Student: The target is a MarR family protein from Paraoerskovia marina, possibly just one domain of it. Its sequence is: MTPSDPVRRRLAAISSTTLTMQQLRVLAILHAHGPQRATELANRLQVSAATTSGILDRLEAGGYLERRQHELDGRARAITLTPHGRASILAVVD

The binder is an antibody Fv, numbered sequentially along each chain, and it starts as: VH: EVQLVESGGGLVQPGGSLRLSCAASGFTISDYFIHWVRKAPGKGLEWVARINVQVGGPRYADSVKGRFTISADTSKNTAYLQMNSLRAEDTAVYYCSRATYGPYATFDYWGQGTLVTVSS VL: DIQMTQSPSSLSASVGDRVTITCRASQDIDIFLAWYQEKPGKAPKLLIYSTNKLASGVPSRFSGSRSGTDFTLTISSLQPEDFATYYCQQYYTVRRTFGQGTKVEIK

Co-folded model of the target and the binder:
Amino acid sequence: MTPSDPVRRRLAAISSTTLTMQQLRVLAILHAHGPQRATELANRLQVSAATTSGILDRLEAGGYLERRQHELDGRARAITLTPHGRASILAVVD
Amino acid sequence: EVQLVESGGGLVQPGGSLRLSCAASGFTISDYFIHWVRKAPGKGLEWVARINVQVGGPRYADSVKGRFTISADTSKNTAYLQMNSLRAEDTAVYYCSRATYGPYATFDYWGQGTLVTVSS
Amino acid sequence: DIQMTQSPSSLSASVGDRVTITCRASQDIDIFLAWYQEKPGKAPKLLIYSTNKLASGVPSRFSGSRSGTDFTLTISSLQPEDFATYYCQQYYTVRRTFGQGTKVEIK
């Protein structure tokens, strides 16, 4: 089988990402289910709150997601994909 | 040809306010993070604030939270730092910088800085 | 916040010397460590990102390495233009933090 342009492009996108499997799982969950709270992500990933917080810290620093934080109100704690985060996970899952 | 130019620094009394501007050229700020970093006299570099311009997500250092507001105007390709309730310890050269997304989210370009002096 | 402890605070060296500056993170930051060069009256310049990758236009005499949470900047043969202050910076989290700086002075 001669590699097609779409298959070759997908393999190149995957090989160029620096995201860990756990980081990709977070992006996939957000892609599939929309905005999440940190506790919901910890439950879906089946990891501790501390582990979840570390994954989120790294992903937010890289611009893949944002945590909406309000000092006066806890309602804005939703974790959402950015345009960069959405593009990154779409390059992996198609 | 990437360029960042800070302006708006000056002398201000404690409790006063200043608004700094970071005018960008050679790139579109909505494709980047914009950060403010300061260097106080005789001290090292200190991160102050950033904004994810794509989504308007501001974040602040604890030392300035509640007093400073970072914002961006994409139509002017300019970021801002509104500084209120200024204190003597806010005296510094303020730099703006950009950062890319992904694993290279570092400060690859910096402005020349603008001096803020907070003194009676 | 992640604290970055940089040493030494200053050093004196001659042209041609090998110079080593260290930076220790207070927790795991993976590879997300950058080095900046600052000269008087000028903005900082990125030298190294991702622990050991040279920024564009940076001479190969600069290198970076890591052992756990300890990071090292090495200048293999110091040149006159390398007398400056160097800062490490973690970018693992949104709240970026810098080491206190190392001033490299001519002996």

Where is the site?

Tutor: It spans helical target residues from Asp57 to Gly62, plus Pro83 and His84, and loop residues including Thr18, Gly63, Glu66, Arg67 and Thr82. All structures and binding outcomes here come from computation, not measurement. Each design is compared with the parent sequence, the best so far.

Student: What happens on changing light-chain Tyr92 to Phe? The tyrosine rests against target Arg58.

Tutor: Predicted binding is reduced, and no reliable pose emerges. Only a hydroxyl is removed, so a wholly nonpolar side chain may be a poor neighbour for that arginine.

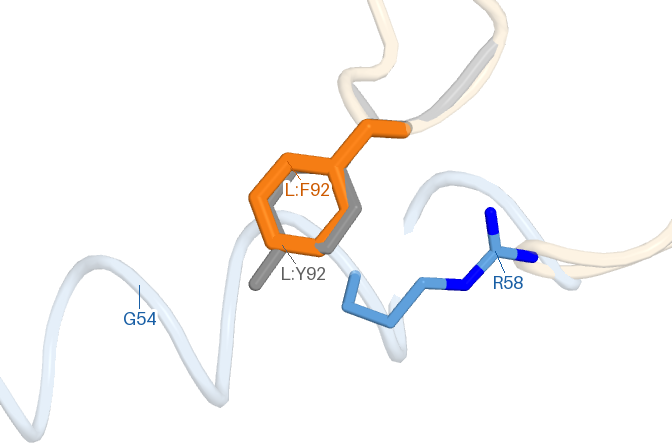
Light-chain Tyr92 to Phe is overlaid on the parent pose near target Gly54 and Arg58, with the old side chain gray, the new one orange and target residues blue. These views use one predicted model apiece and draw its polar contacts as dashes; a bond that most other predictions lack is treated as absent in the text.

Student: Take heavy-chain Asn52 to Leu with light-chain Thr93 to Val. The asparagine hydrogen-bonds to target Glu66, and the threonine grazes Asp57 and Ala61.

Tutor: The pair reduces predicted binding and leaves the pose uncertain. Both remove polar groups near target carboxylates. Leucine cannot make that hydrogen bond, though either change could be responsible.

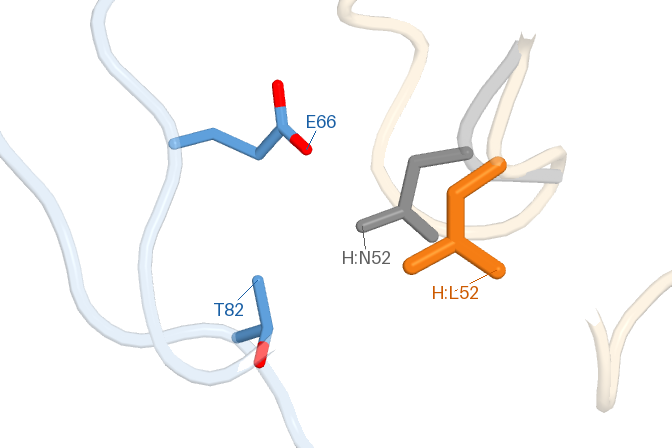
Heavy-chain Asn52 to Leu is overlaid on the parent pose beside target Glu66 and Thr82.

Student: Heavy-chain Phe33 lies over target Gly62 and Gly63. How does Phe33 to Tyr fare?

Tutor: Predicted binding is reduced, with no dependable pose. Glycines let a ring lie close to the backbone, perhaps leaving no room for an added hydroxyl.

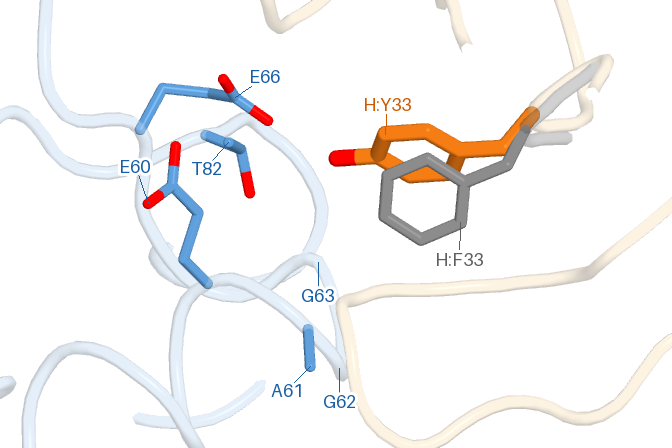
Heavy-chain Phe33 to Tyr is overlaid on the parent pose near target Gly62 and Gly63.

Student: And heavy-chain Gln54 to Leu, where the glutamine touches target Pro83?

Tutor: That reduces predicted binding, and the placement is unclear. Leucine might seem a natural partner for proline, but the glutamine's neutral amide may matter here.

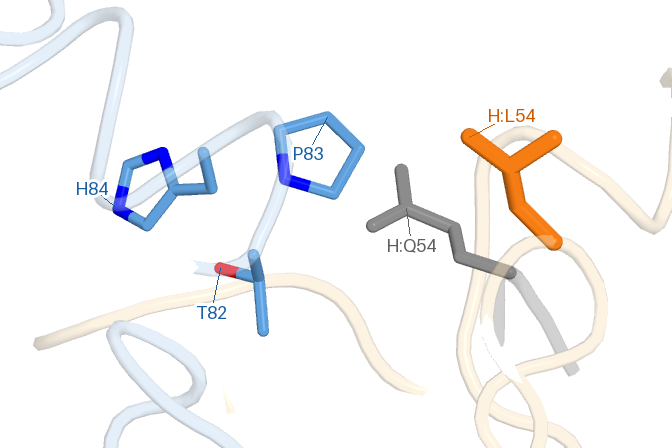
Heavy-chain Gln54 to Leu is shown near target Thr82, Pro83 and His84.

Student: Consider heavy-chain Gln54 to Glu with light-chain Phe32 to Tyr and Arg96 to Phe. The old residues touch target Pro83, Arg58 and, faintly, Ala61, respectively.

Tutor: Together they reduce predicted binding, without a trustworthy pose. Adding an acid and removing a base could be unfavorable near the target's glutamates, but no single change can be blamed.

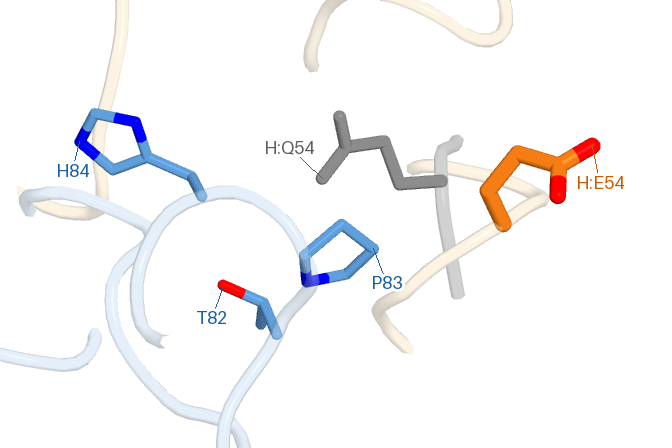
Heavy-chain Gln54 to Glu is overlaid on the parent pose near target Pro83 and His84.

Student: What about heavy-chain Pro103 to Lys with light-chain Phe32 to Pro? The proline meets target Thr18, and the phenylalanine meets Arg58.

Tutor: Predicted binding is reduced, and the complex has no clear arrangement. Losing proline may loosen heavy-chain CDR3, while losing the aromatic ring may leave Arg58 less well covered.

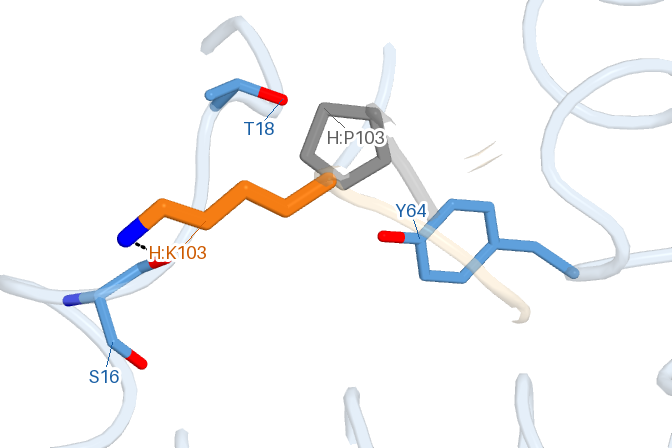
Heavy-chain Pro103 to Lys is shown near target Ser16, Thr18 and Tyr64.

Student: Light-chain Val94 sits against target Glu60 and Ala61. What does Val94 to Ser do?

Tutor: It reduces predicted binding and yields no firm pose. Serine probably offers too little nonpolar surface for the alanine's methyl and the glutamate's carbon stem.

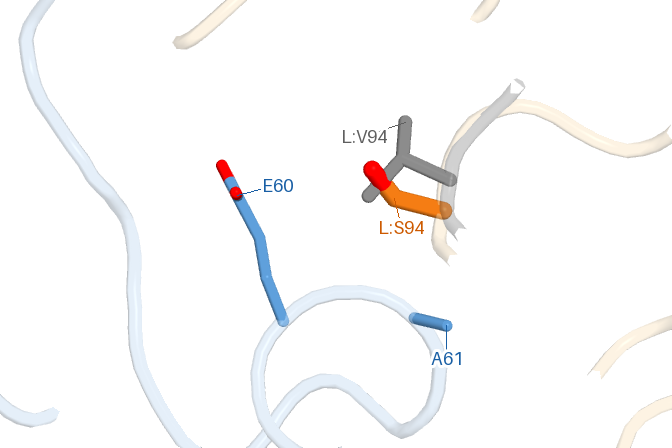
Light-chain Val94 to Ser is overlaid on the parent pose beside target Glu60 and Ala61.

Student: Suppose the heavy chain takes Phe33 to Trp, Tyr101 to Ala and Gly102 to Val. Phe33 covers the target glycines, Tyr101 touches Gly63 and His84, and Gly102 hydrogen-bonds to Gly62, backbone to backbone.

Tutor: Predicted binding is reduced, with the pose unresolved. Tryptophan and valine may crowd a close approach, while alanine removes a packing ring. Their effects cannot be separated.

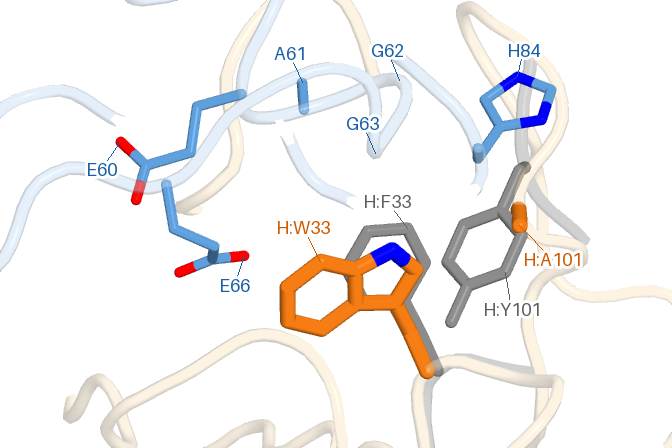
Heavy-chain Phe33 to Trp and Tyr101 to Ala are overlaid on the parent pose near target Gly62, Gly63 and His84.

Student: How about light-chain Tyr92 to Gln, at the position against target Arg58?

Tutor: Predicted binding is improved, and this becomes the parent sequence. Glutamine still packs against Arg58, so a ring is dispensable. Tyrosine and glutamine both have polar tips, which phenylalanine lacks, suggesting that polarity helps. The contacts don't explain glutamine's advantage over tyrosine.

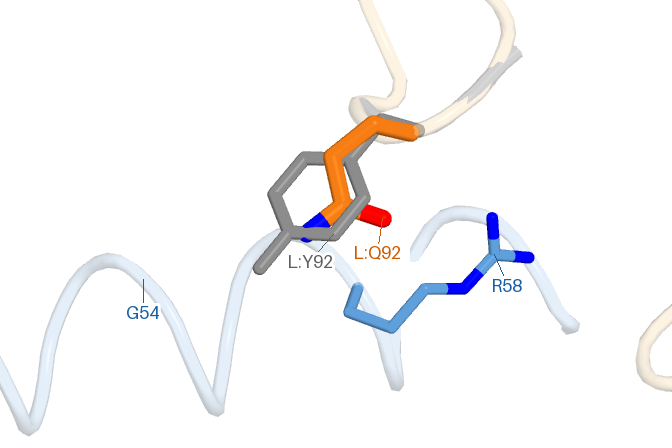
Light-chain Tyr92 to Gln is shown near target Gly54 and Arg58.

Student: Heavy-chain Arg50 forms salt bridges with target Glu60 and Glu66. What follows from Arg50 to His?

Tutor: Predicted binding is greatly reduced, and no credible pose remains. Histidine is shorter and mostly uncharged, so it probably cannot replace arginine beside these acids.

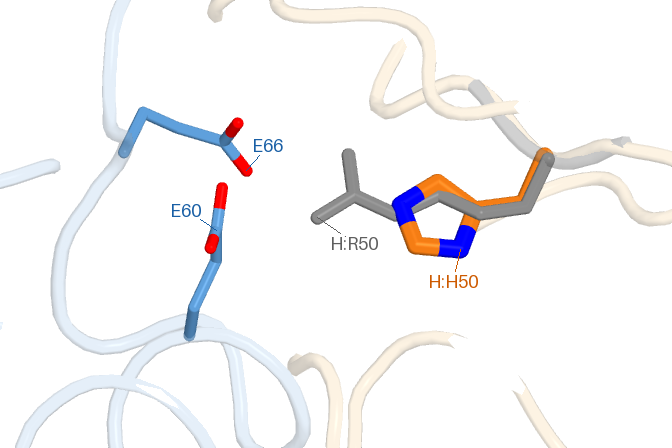
Heavy-chain Arg50 to His is overlaid on the parent pose near target Glu60 and Glu66.

Student: What of heavy-chain Ala105 to Pro? The alanine just brushes target Ala61.

Tutor: This improves predicted binding and is carried forward. The proline only skims target Arg58, Ala61 and Gly62. Elsewhere in the heavy chain, Pro103's backbone gains a hydrogen bond to Arg58 and Gln54 gains one to the His84 backbone, although Arg50 loses its bridge to Glu60. Proline may stiffen the loop in a useful shape.

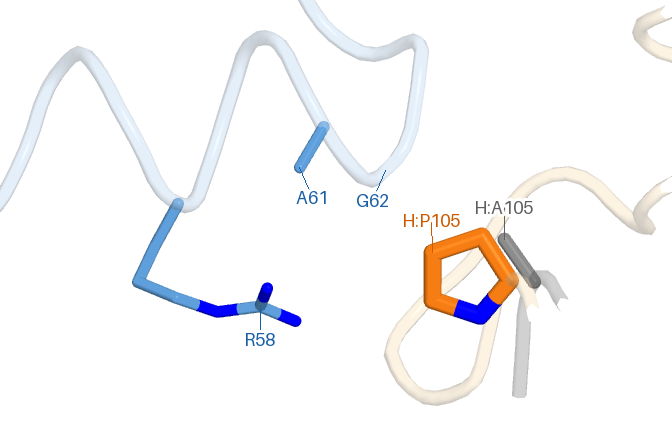
Heavy-chain Ala105 to Pro is shown near target Arg58, Ala61 and Gly62.

Student: Take heavy-chain Pro58 to Arg, Arg59 to His and Gly102 to Phe. Pro58 has no stable contact, and Gly102 bonds to target Gly62. Arg59 bridges Glu60 and Glu66 and hydrogen-bonds to the Arg67 backbone, despite the like charge nearby.

Tutor: Predicted binding is sharply reduced, with no settled pose. The new arginine apparently cannot compensate. Lost salt bridges and bulk replacing glycine are both plausible causes, but neither is isolated.

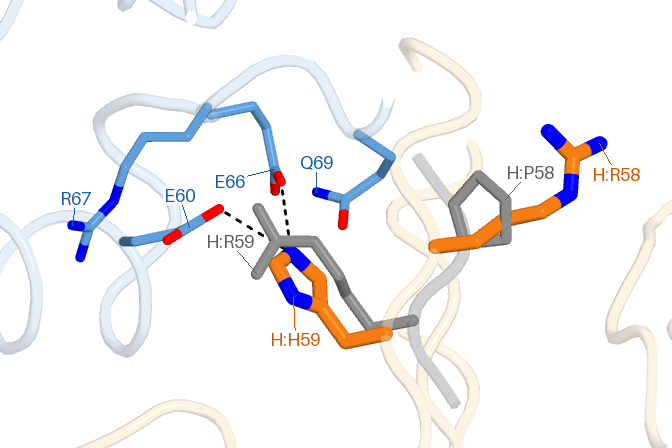
Heavy-chain Arg59 to His and Pro58 to Arg are shown near target Glu60, Glu66 and Arg67.

Student: Light-chain Asn52 has no lasting target contact. What happens with Asn52 to Asp?

Tutor: Predicted binding is essentially unchanged, so the parent sequence stays. Aspartate makes no lasting contact either, and its charge is probably too distant to matter.

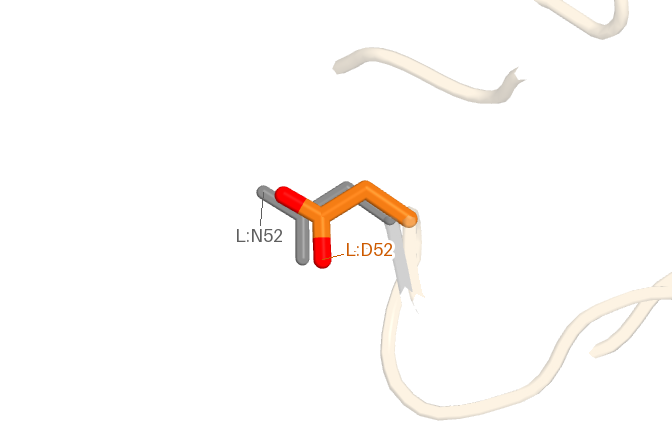
Light-chain Asn52 to Asp is shown with no target residue close enough to draw.

Student: And heavy-chain Gly57 to Ala with Phe107 to Leu? The glycine grazes target Glu66, while the phenylalanine makes no regular contact.

Tutor: Predicted binding is improved, and both are kept. Ala57 now packs against Glu66, which heavy-chain Val55 stops touching, and heavy-chain Tyr101 settles against Gly63. The added methyl may fill a small gap, but Leu107, still without regular contact, could help indirectly.

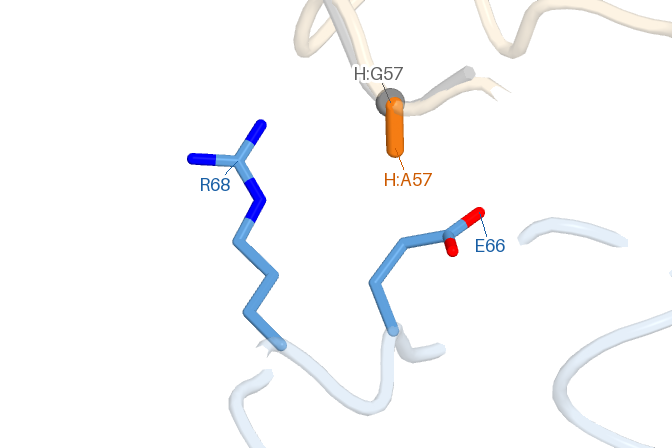
Heavy-chain Gly57 to Ala is shown near target Glu66 and Arg68.

Student: Consider heavy-chain Tyr32 to Phe and Tyr101 to Phe, with light-chain Arg96 to Phe. Of these, only Tyr101 consistently touches the target, at Gly63 and His84.

Tutor: The combination improves predicted binding and becomes the parent sequence. Phe101 keeps the His84 contact but not Gly63, and the other two still make no consistent contact, so contacts don't explain the gain. Light-chain Phe96 also appeared in a design with reduced predicted binding, which shows why grouped changes are hard to judge individually.

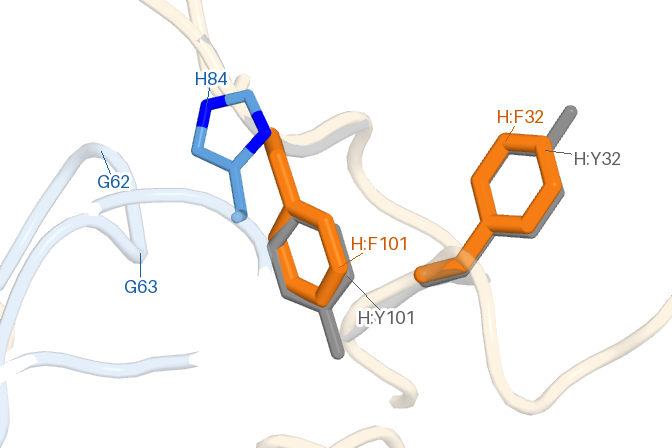
Heavy-chain Tyr101 to Phe and Tyr32 to Phe are shown with target Gly62, Gly63 and His84.

Student: Heavy-chain Val55 rests on target Thr82 and Pro83. How does Val55 to Thr fare?

Tutor: Predicted binding is reduced. Threonine touches Thr82 and Glu66 but no longer Pro83. The shapes are similar, so replacing a methyl with a hydroxyl probably weakens nonpolar packing against the proline.

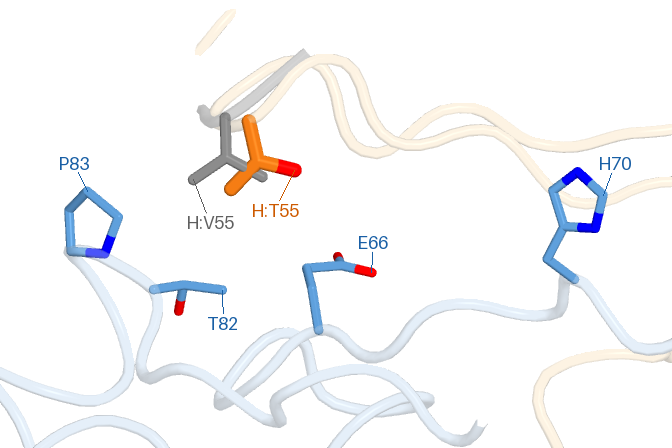
Heavy-chain Val55 to Thr is shown near target Glu66, Thr82 and Pro83.

Student: What about heavy-chain Phe33 to Leu with Gln54 to Glu? Phe33 covers target Ala61, Gly62 and Gly63. Gln54 touches Pro83 and His84 and hydrogen-bonds to the His84 backbone.

Tutor: These reduce predicted binding. Leu33 only skims that patch, and Glu54 retains just Pro83. Heavy-chain Phe101 regains Gly63, but hydrogen bonds are lost between heavy-chain Arg59 and the Arg67 backbone, and between the light-chain Gln92 backbone and Arg58. Leucine lacks a flat face and glutamate lacks the amide donor, so either may contribute.

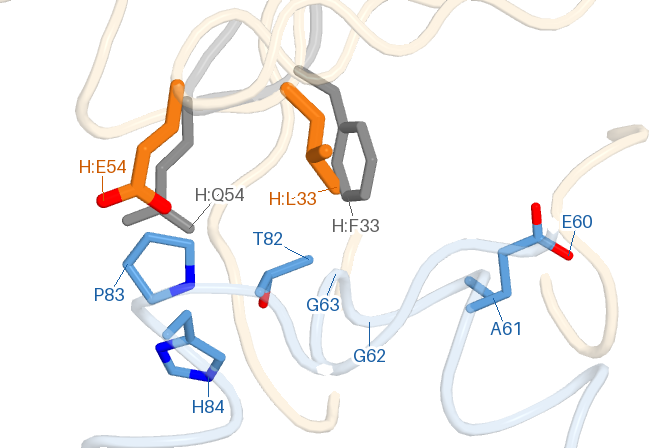
Heavy-chain Gln54 to Glu and Phe33 to Leu are shown near target Ala61, Gly62, Gly63, Pro83 and His84.

Student: Which design is best overall?

Tutor: The one carrying heavy-chain Tyr32 to Phe, Gly57 to Ala, Tyr101 to Phe, Ala105 to Pro and Phe107 to Leu, with light-chain Tyr92 to Gln and Arg96 to Phe. Its predicted binding is greatly improved over the start, and its interface is confidently modelled. The sequence is: VH: EVQLVESGGGLVQPGGSLRLSCAASGFTISDFFIHWVRKAPGKGLEWVARINVQVGAPRYADSVKGRFTISADTSKNTAYLQMNSLRAEDTAVYYCSRATFGPYPTLDYWGQGTLVTVSS VL: DIQMTQSPSSLSASVGDRVTITCRASQDIDIFLAWYQEKPGKAPKLLIYSTNKLASGVPSRFSGSRSGTDFTLTISSLQPEDFATYYCQQYQTVRFTFGQGTKVEIK

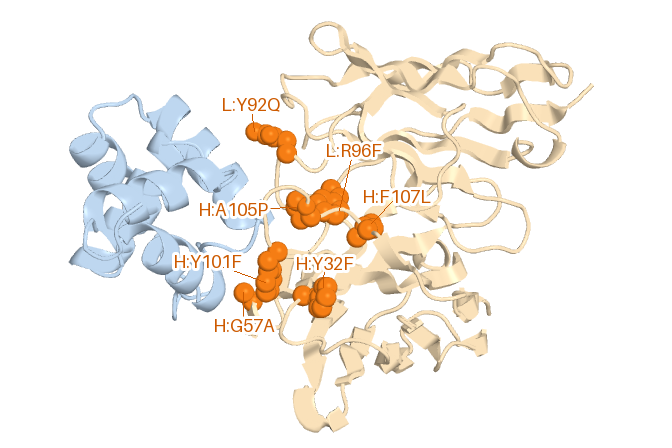
The final complex shows the target in pale blue and the binder in pale orange, with side chains that differ from the start as orange spheres.

Student: So what does this target want from a binder?

Tutor: The predictions favor long, positive side chains at heavy-chain 50 and 59 facing target Glu60 and Glu66, with heavy-chain Asn52 hydrogen-bonding to Glu66 and Ala57 packing beside it. The flat patch from target Ala61 to Gly63 suits heavy-chain Phe33 and a close backbone approach by Gly102, with prolines at 103 and 105. Around target Thr82 to His84, they favor heavy-chain Gln54's neutral amide, nonpolar Val55 and a ring at 101.

Target Arg58 is held by light-chain Phe32, polar Gln92 and backbone hydrogen bonds, including one from light-chain Tyr91, while light-chain Val94 covers Glu60 and Ala61.

The predictions argue against shortening the arginines, replacing heavy-chain Phe33 or Gln54, adding bulk at Gly102, putting phenylalanine at light-chain 92, or making either contacting valine polar. The cautions about heavy-chain Arg59 and Gly102 are less certain, because those residues only change alongside others.